Target, a Deinococcus glutaredoxin family protein: MSPLPLLTLYTRIGCHLCEQAEENLARLEFRVQLLDVDTSAEWRQQYGDDVPVLALGEQVLARGVLSPGRLSMIKLQLMRAAELPTPAHPESERPEG

Starting minibinder, 63 residues: PGAEFVVRKGPYEYYFYPASRRNRRRAFRLLRRLQRNGYPAVLFLVYVRGRRRYAVEVNPDEQ

A model of the two together, with the target as the first chain:
């Protein structure tokens, strides 16, 4: 069971910094879809000069050097967001069933 | 192919490659080939059977 949301990594072939990011993401057990920016003119224009770019939906979480330390902090932030005021079950805030 | 194994789930096929620099290139080339030929293909980084893998998802009946 993974409490983390599915993230997107904008990446490309031949990008060593991207390869390091992918290895770090895997070691930290992130759930990641990989998008090749060179297959979309829109993605190339938006992200191509910044790869790798890690995002949750439309929100960019980080770009560039995705070190284990940076990713560990992002993981904690995502886990805290999952525990904050939108609990998995809305009625858990009520004092009675 | 070149994939370590293939899984079918619903309308999708998933081609799995062990995580390595060589297999990363293979997975991305398959992704690009599929997308160039009109298939809606997606690449995932996954943990399957105790090891990290690249997985190429494609719907072979959709173009």
């Amino acid at each position: 069971m993974s409490p983390l949301p599915l993230l997107t990594l904008y990446t490309r072939i031949g990008c060593h910094l991207c390869e390091q990011a992918e290895e770090n993401l895997a070691r930290l057990e992130f759930r990641v879809q990989l998008l090749d920016v060179d297959t979309s003119a829109e993605w190339r224009q938006q992200y191509g000069d910044d790869v790798p770019v890690l995002a949750l939906g439309e929100q960019v979480l980080a770009r560039g050097v995705l070190s284990p330390g940076r990713l560990s902090m992002i993981k904690l932030q995502l886990m805290r967001a999952a525990e904050l005021p939108t609990p998995a079950h809305p009625e858990s805030e009520r004092p009675e069933g | 192919p070149g994939a370590e194994f293939v899984v079918r789930k619903g309308p999708y096929e998933y081609y799995f490659y062990p995580a390595s620099r060589r297999n990363r290139r293979r997975a991305f080339r398959l992704l690009r080939r599929l997308q160039r030929n009109g298939y809606p293909a997606v690449l995932f980084l996954v943990y399957v059977r105790g090891r990290r893998r690249y997985a190429v998802e494609v719907n072979p009946d959709e173009q």

The site combined an exposed target strand, around Val32 to Asp36, with a helix bearing the acidic Glu19, Glu22 and Glu23. The binder's third strand paired with the target strand through the backbones of its own Leu43 and Leu45. From the binder's first helix, Arg21, Arg24 and Arg32 formed salt bridges, while Phe28 rested against target Thr11, Ile13, Leu34 and Asp36. All structures and binding effects here were computed and would need experimental confirmation.

Each candidate was compared with its parent, the best design up to that point. The first edit, V42I, left the predicted stability of the complex about unchanged. Valine and isoleucine both suit a strand, and both lay against target Gln33. The starting design remained the parent.

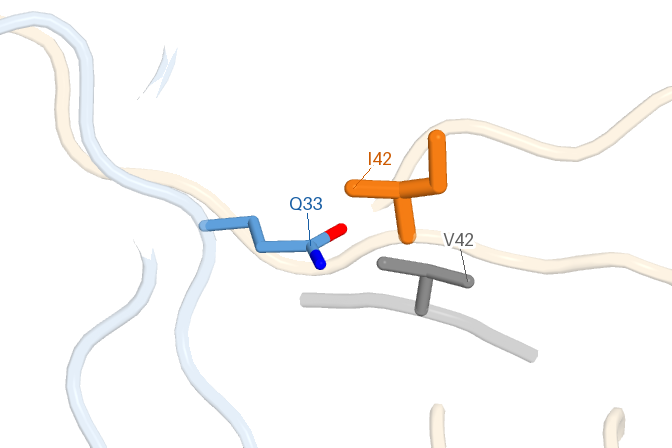
V42I beside target Gln33, with the old side chain in gray, the new one in orange and the target in blue. Throughout, dashed lines are the polar contacts of just the one model drawn; the discussion ignores those that don't recur across predictions.

The F28P candidate was predicted to bind far less tightly and was dropped. It could not be placed reliably on the target. Proline removed the aromatic ring and, lacking a backbone NH, probably also disturbed the binder's helix.

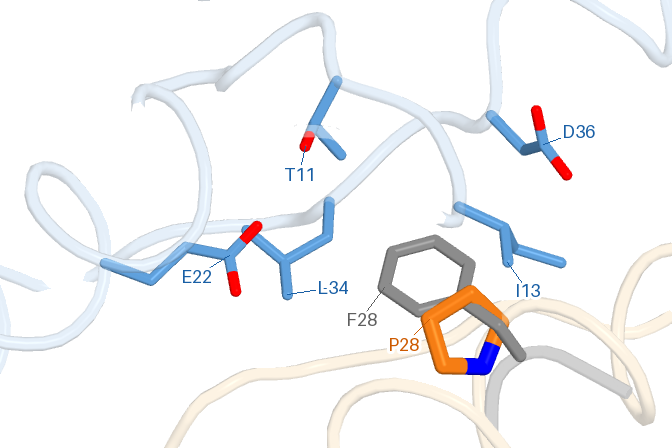
F28P laid onto the parent's pose, near target Thr11, Ile13, Leu34 and Asp36.

With R24H+L31K applied, expected binding was greatly reduced, and the parent stood. No dependable pose emerged. Binder Arg24 had hydrogen-bonded to target Thr11 and the Arg12 backbone while pairing with Glu19 and Glu22. A shorter, mostly neutral histidine probably could not do the same, although the lysine replacing binder Leu31 may also have contributed.

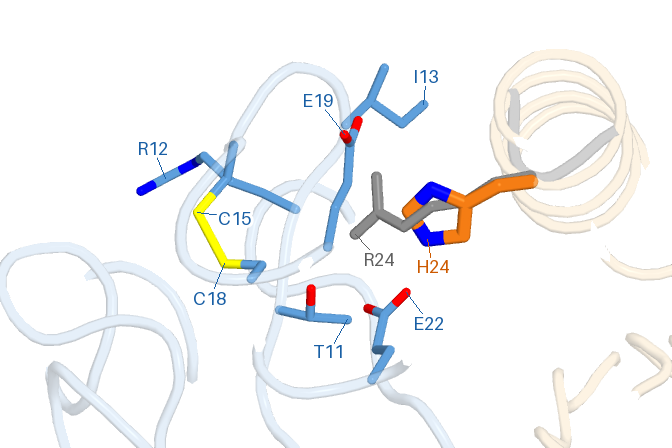
R24H laid onto the parent's pose, near target Thr11, Arg12, Glu19 and Glu22.

Computed affinity following A19M turned out much higher. Alanine in this binder loop had made no lasting contact, whereas methionine reached target Glu22, Glu23 and Ala26. Even glutamates offer nonpolar surface along their stems, which the long, flexible side chain plausibly covered. This candidate became the parent.

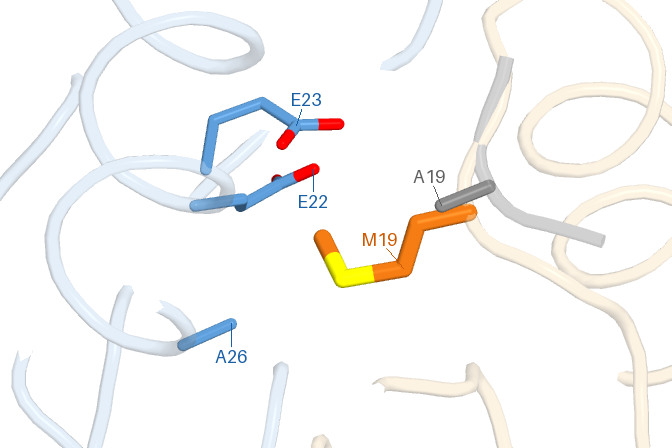
A19M with target Glu22, Glu23 and Ala26.

R24L+Y54I strongly destabilized the modelled complex and was not kept. The pose shifted, and binder Leu24 touched target Ala26 in place of arginine's polar network. Binder Ile54 lost tyrosine's hydrogen bond to target Glu22 and its contact with Leu34. Either loss could have mattered.

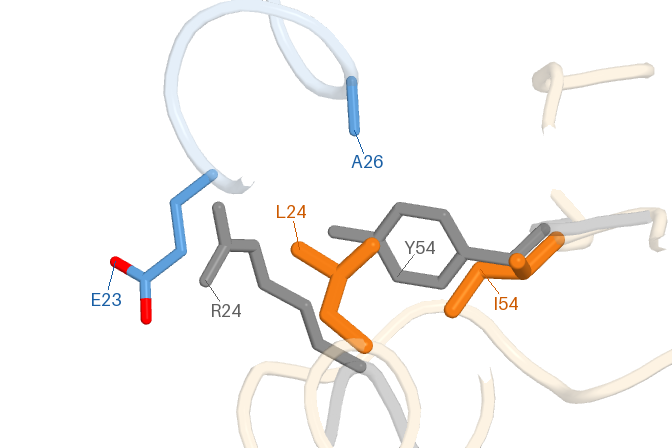
R24L+Y54I near target Glu23 and Ala26, with the parent laid onto the new pose.

The R21D+R24T candidate was predicted to bind far more weakly than the parent, which was retained. Its placement was uncertain. Binder Arg21 and Arg24 had paired with target Glu19 and Glu22, respectively, so removing both positive charges and adding a negative one probably suited this acidic patch poorly.

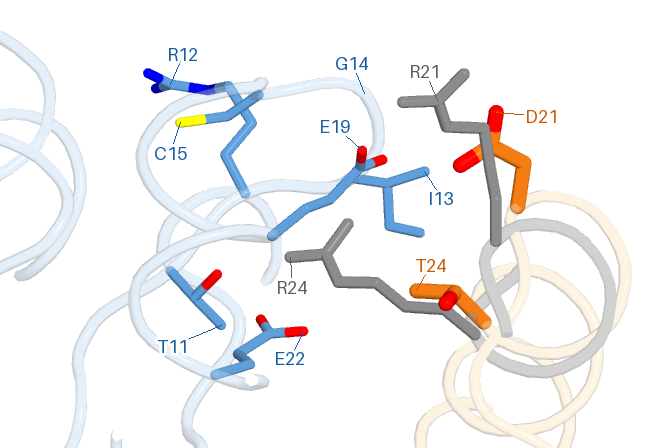
R21D+R24T with target Thr11, Arg12, Glu19 and Glu22.

With N37E+Y47I applied, predicted binding was enhanced, and both edits were carried forward. On the third strand, binder Ile47 met target Glu29, where tyrosine had made no consistent contact, and binder Leu45 settled against target Ala26. Binder position 37 stayed off the interface. Isoleucine thus offered the more visible explanation, but neither edit was tested alone.

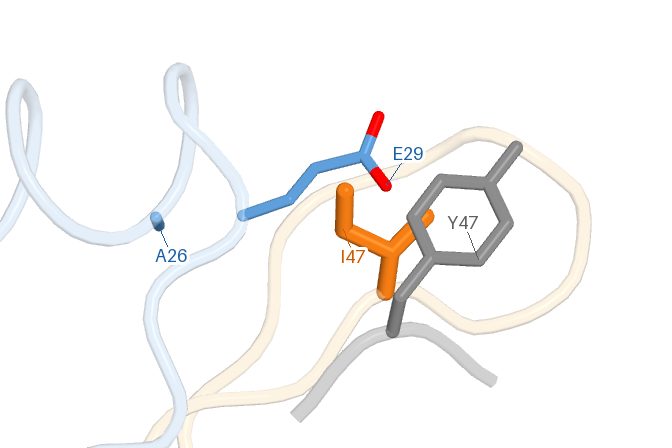
Y47I with target Ala26 and Glu29.

Modelled affinity following V42S+R52F was about the same, so the parent stayed. Binder Phe52 kept arginine's contacts with target Ala26 and Arg27 without placing a positive charge beside the latter, while binder Ser42 only grazed target Gln33. Small gains and losses may have cancelled.

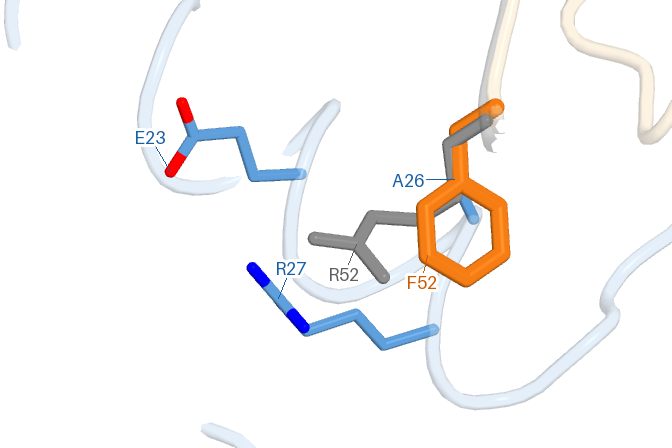
R52F with target Glu23, Ala26 and Arg27.

L43K sharply destabilized the predicted complex and was discarded. Like leucine, the lysine lay against target Leu34 and kept the backbone hydrogen bond to it, so the contacts did not explain the result. One possibility was the cost of partly burying a charge.

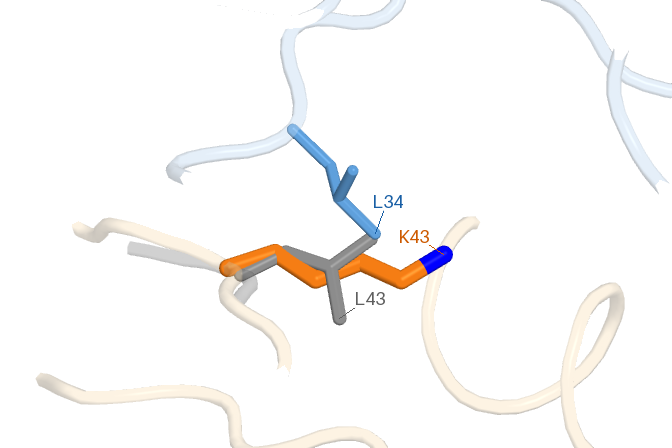
L43K beside target Leu34.

The M19L candidate was expected to bind less tightly, and methionine was retained. Leucine only brushed target Glu22, Glu23 and Ala26, against which methionine had fitted closely. Since both are hydrophobic, the difference suggested that reach and an unbranched shape mattered here.

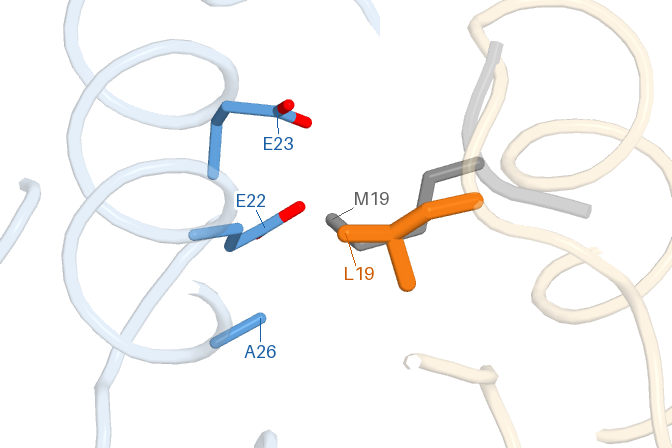
M19L with target Glu22, Glu23 and Ala26.

With P60I applied, computed binding was roughly maintained. Neither residue at this binder loop position engaged the target steadily, which fitted the neutral result. The edit was not carried forward.

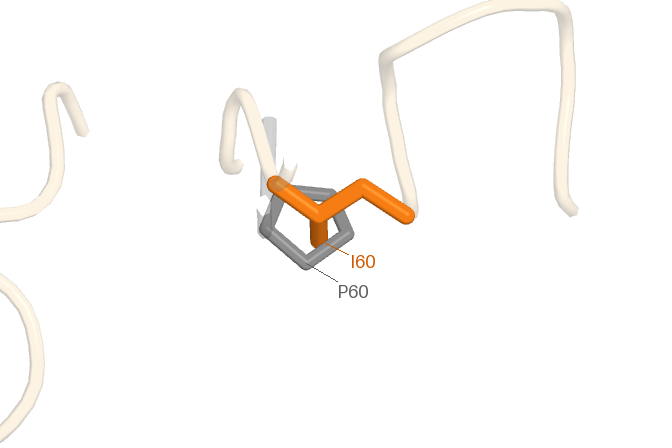
P60I, with no target residue close enough to be drawn.

Predicted affinity following L31W+Q35L came out higher, making this candidate the parent. On the binder's helix, Leu31 had lacked a stable contact, but the larger tryptophan reached target Leu35 and Asp36. At binder position 35, leucine gave up glutamine's marginal touch on target Thr39. Broader coverage by the indole ring was a plausible cause, though the two edits were not separated.

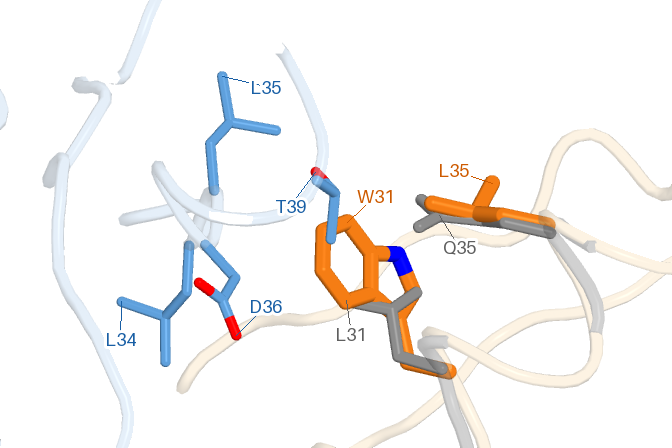
L31W+Q35L with target Leu34, Leu35, Asp36 and Thr39.

I47L+Y54D greatly destabilized the computed complex and was set aside. No reliable binding arrangement was found. Binder Tyr54 had hydrogen-bonded to target Glu22 and leaned on Leu34, and aspartate would remove the ring while bringing a negative charge near that glutamate. The change at binder position 47, beside target Glu29, was chemically milder, but its share was unknown.

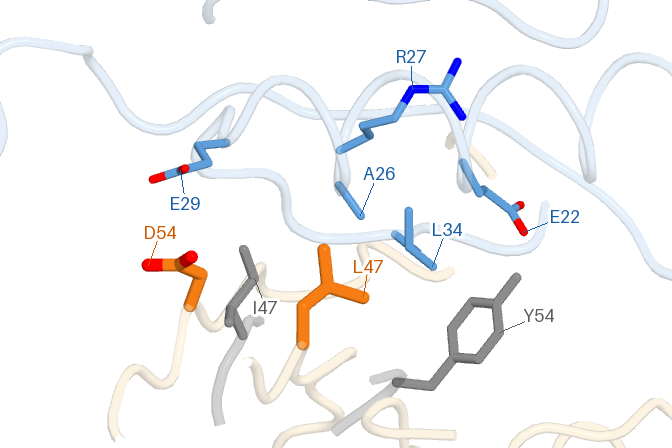
I47L+Y54D laid onto the parent's pose, near target Glu22, Glu29 and Leu34.

The F28K+R52Y candidate was modelled as binding far less tightly, leaving the parent in place. Binder Tyr52 gained hydrogen bonds to the backbone of target Glu29 and Phe30. Binder Lys28 formed a salt bridge with target Glu22 but kept only Ile13 among the ring's former partners, and binder Arg24 lost its hydrogen bonds to target Thr11 and Arg12. The new polar contacts apparently did not make up for those losses.

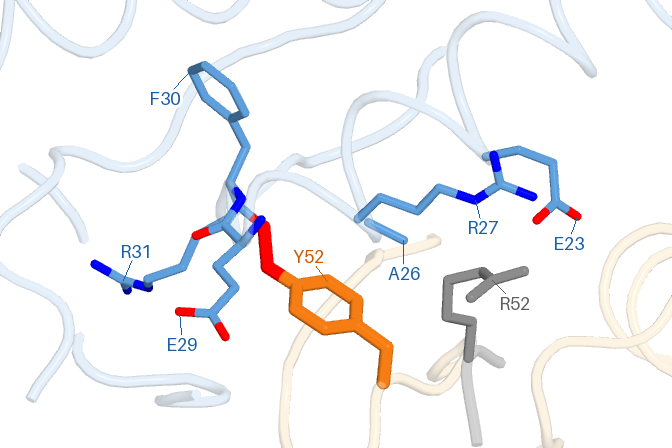
R52Y with target Ala26, Arg27, Glu29 and Phe30.

With R24N+L45I applied, predicted binding fell steeply, and neither edit was kept. Binder Asn24 offered a hydrogen bond to target Glu22 in place of the salt bridge and no longer reached Thr11 or Arg12. Binder Ile45 preserved the strand pairing but lost contact with target Glu22. The missing arginine seemed the likelier cause, without being isolated.

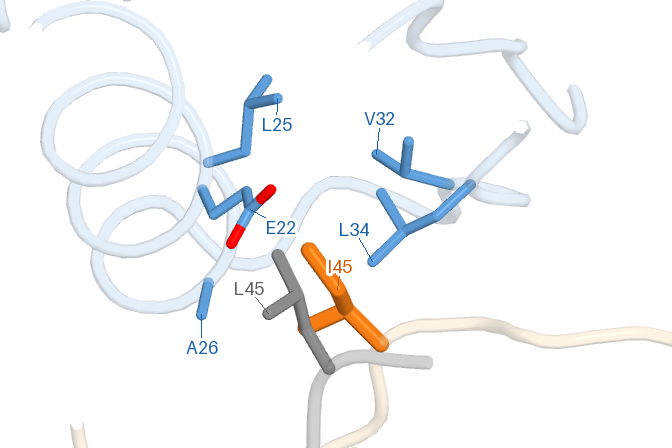
L45I with target Glu22, Ala26, Val32 and Leu34.

Expected affinity following R25H+F28S turned out lower, so the parent was kept. Binder His25 made fuller contact with target Ile13 than arginine had. Binder Ser28 also touched that residue but lost target Thr11, Leu34 and Asp36, and binder Arg24 again gave up its hydrogen bonds. The phenylalanine ring may therefore have helped position that arginine.

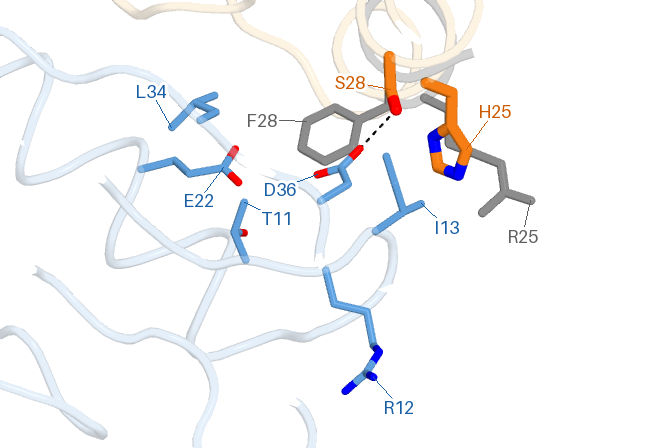
R25H+F28S with target Thr11, Ile13, Leu34 and Asp36.

The best design in the series carried A19M+L31W+Q35L+N37E+Y47I and was predicted to bind far more tightly than the start, with a confidently modelled interface.

Its sequence: PGAEFVVRKGPYEYYFYPMSRRNRRRAFRLWRRLLREGYPAVLFLVIVRGRRRYAVEVNPDEQ

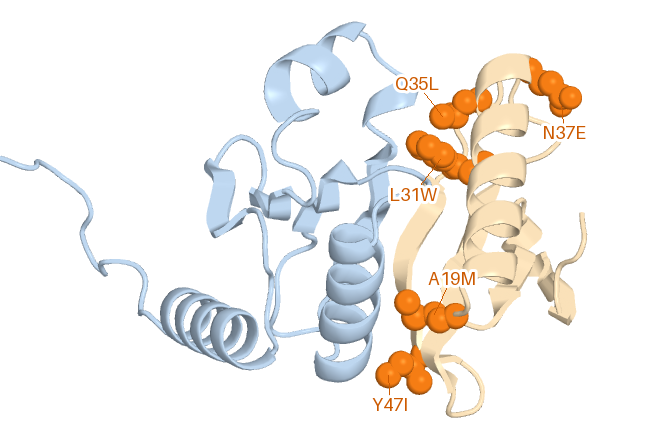
The whole final complex, with the target in pale blue, the binder in pale orange and side chains that differ from the start as orange spheres.

Overall, the predictions favored a binder that paired with the target's strand, met its acidic residues with positive charge and covered the nonpolar surface nearby. On the binder, this meant leucines at 43 and 45 for the strand pairing, arginines at 21, 24 and 32 for the salt bridges, an aromatic ring at 28 and a hydrogen-bonding tyrosine at 54. Long, flexible methionine was preferred at 19 over alanine or leucine. Binder Trp31 and Ile47 extended the interface, although each arrived with a second edit, while positions 42, 52 and 60 tolerated some change.

The predictions disfavored proline at binder position 28 and lysine at 43. They also went against every paired edit that removed binder Arg24, Phe28 or Tyr54, even when new contacts formed elsewhere.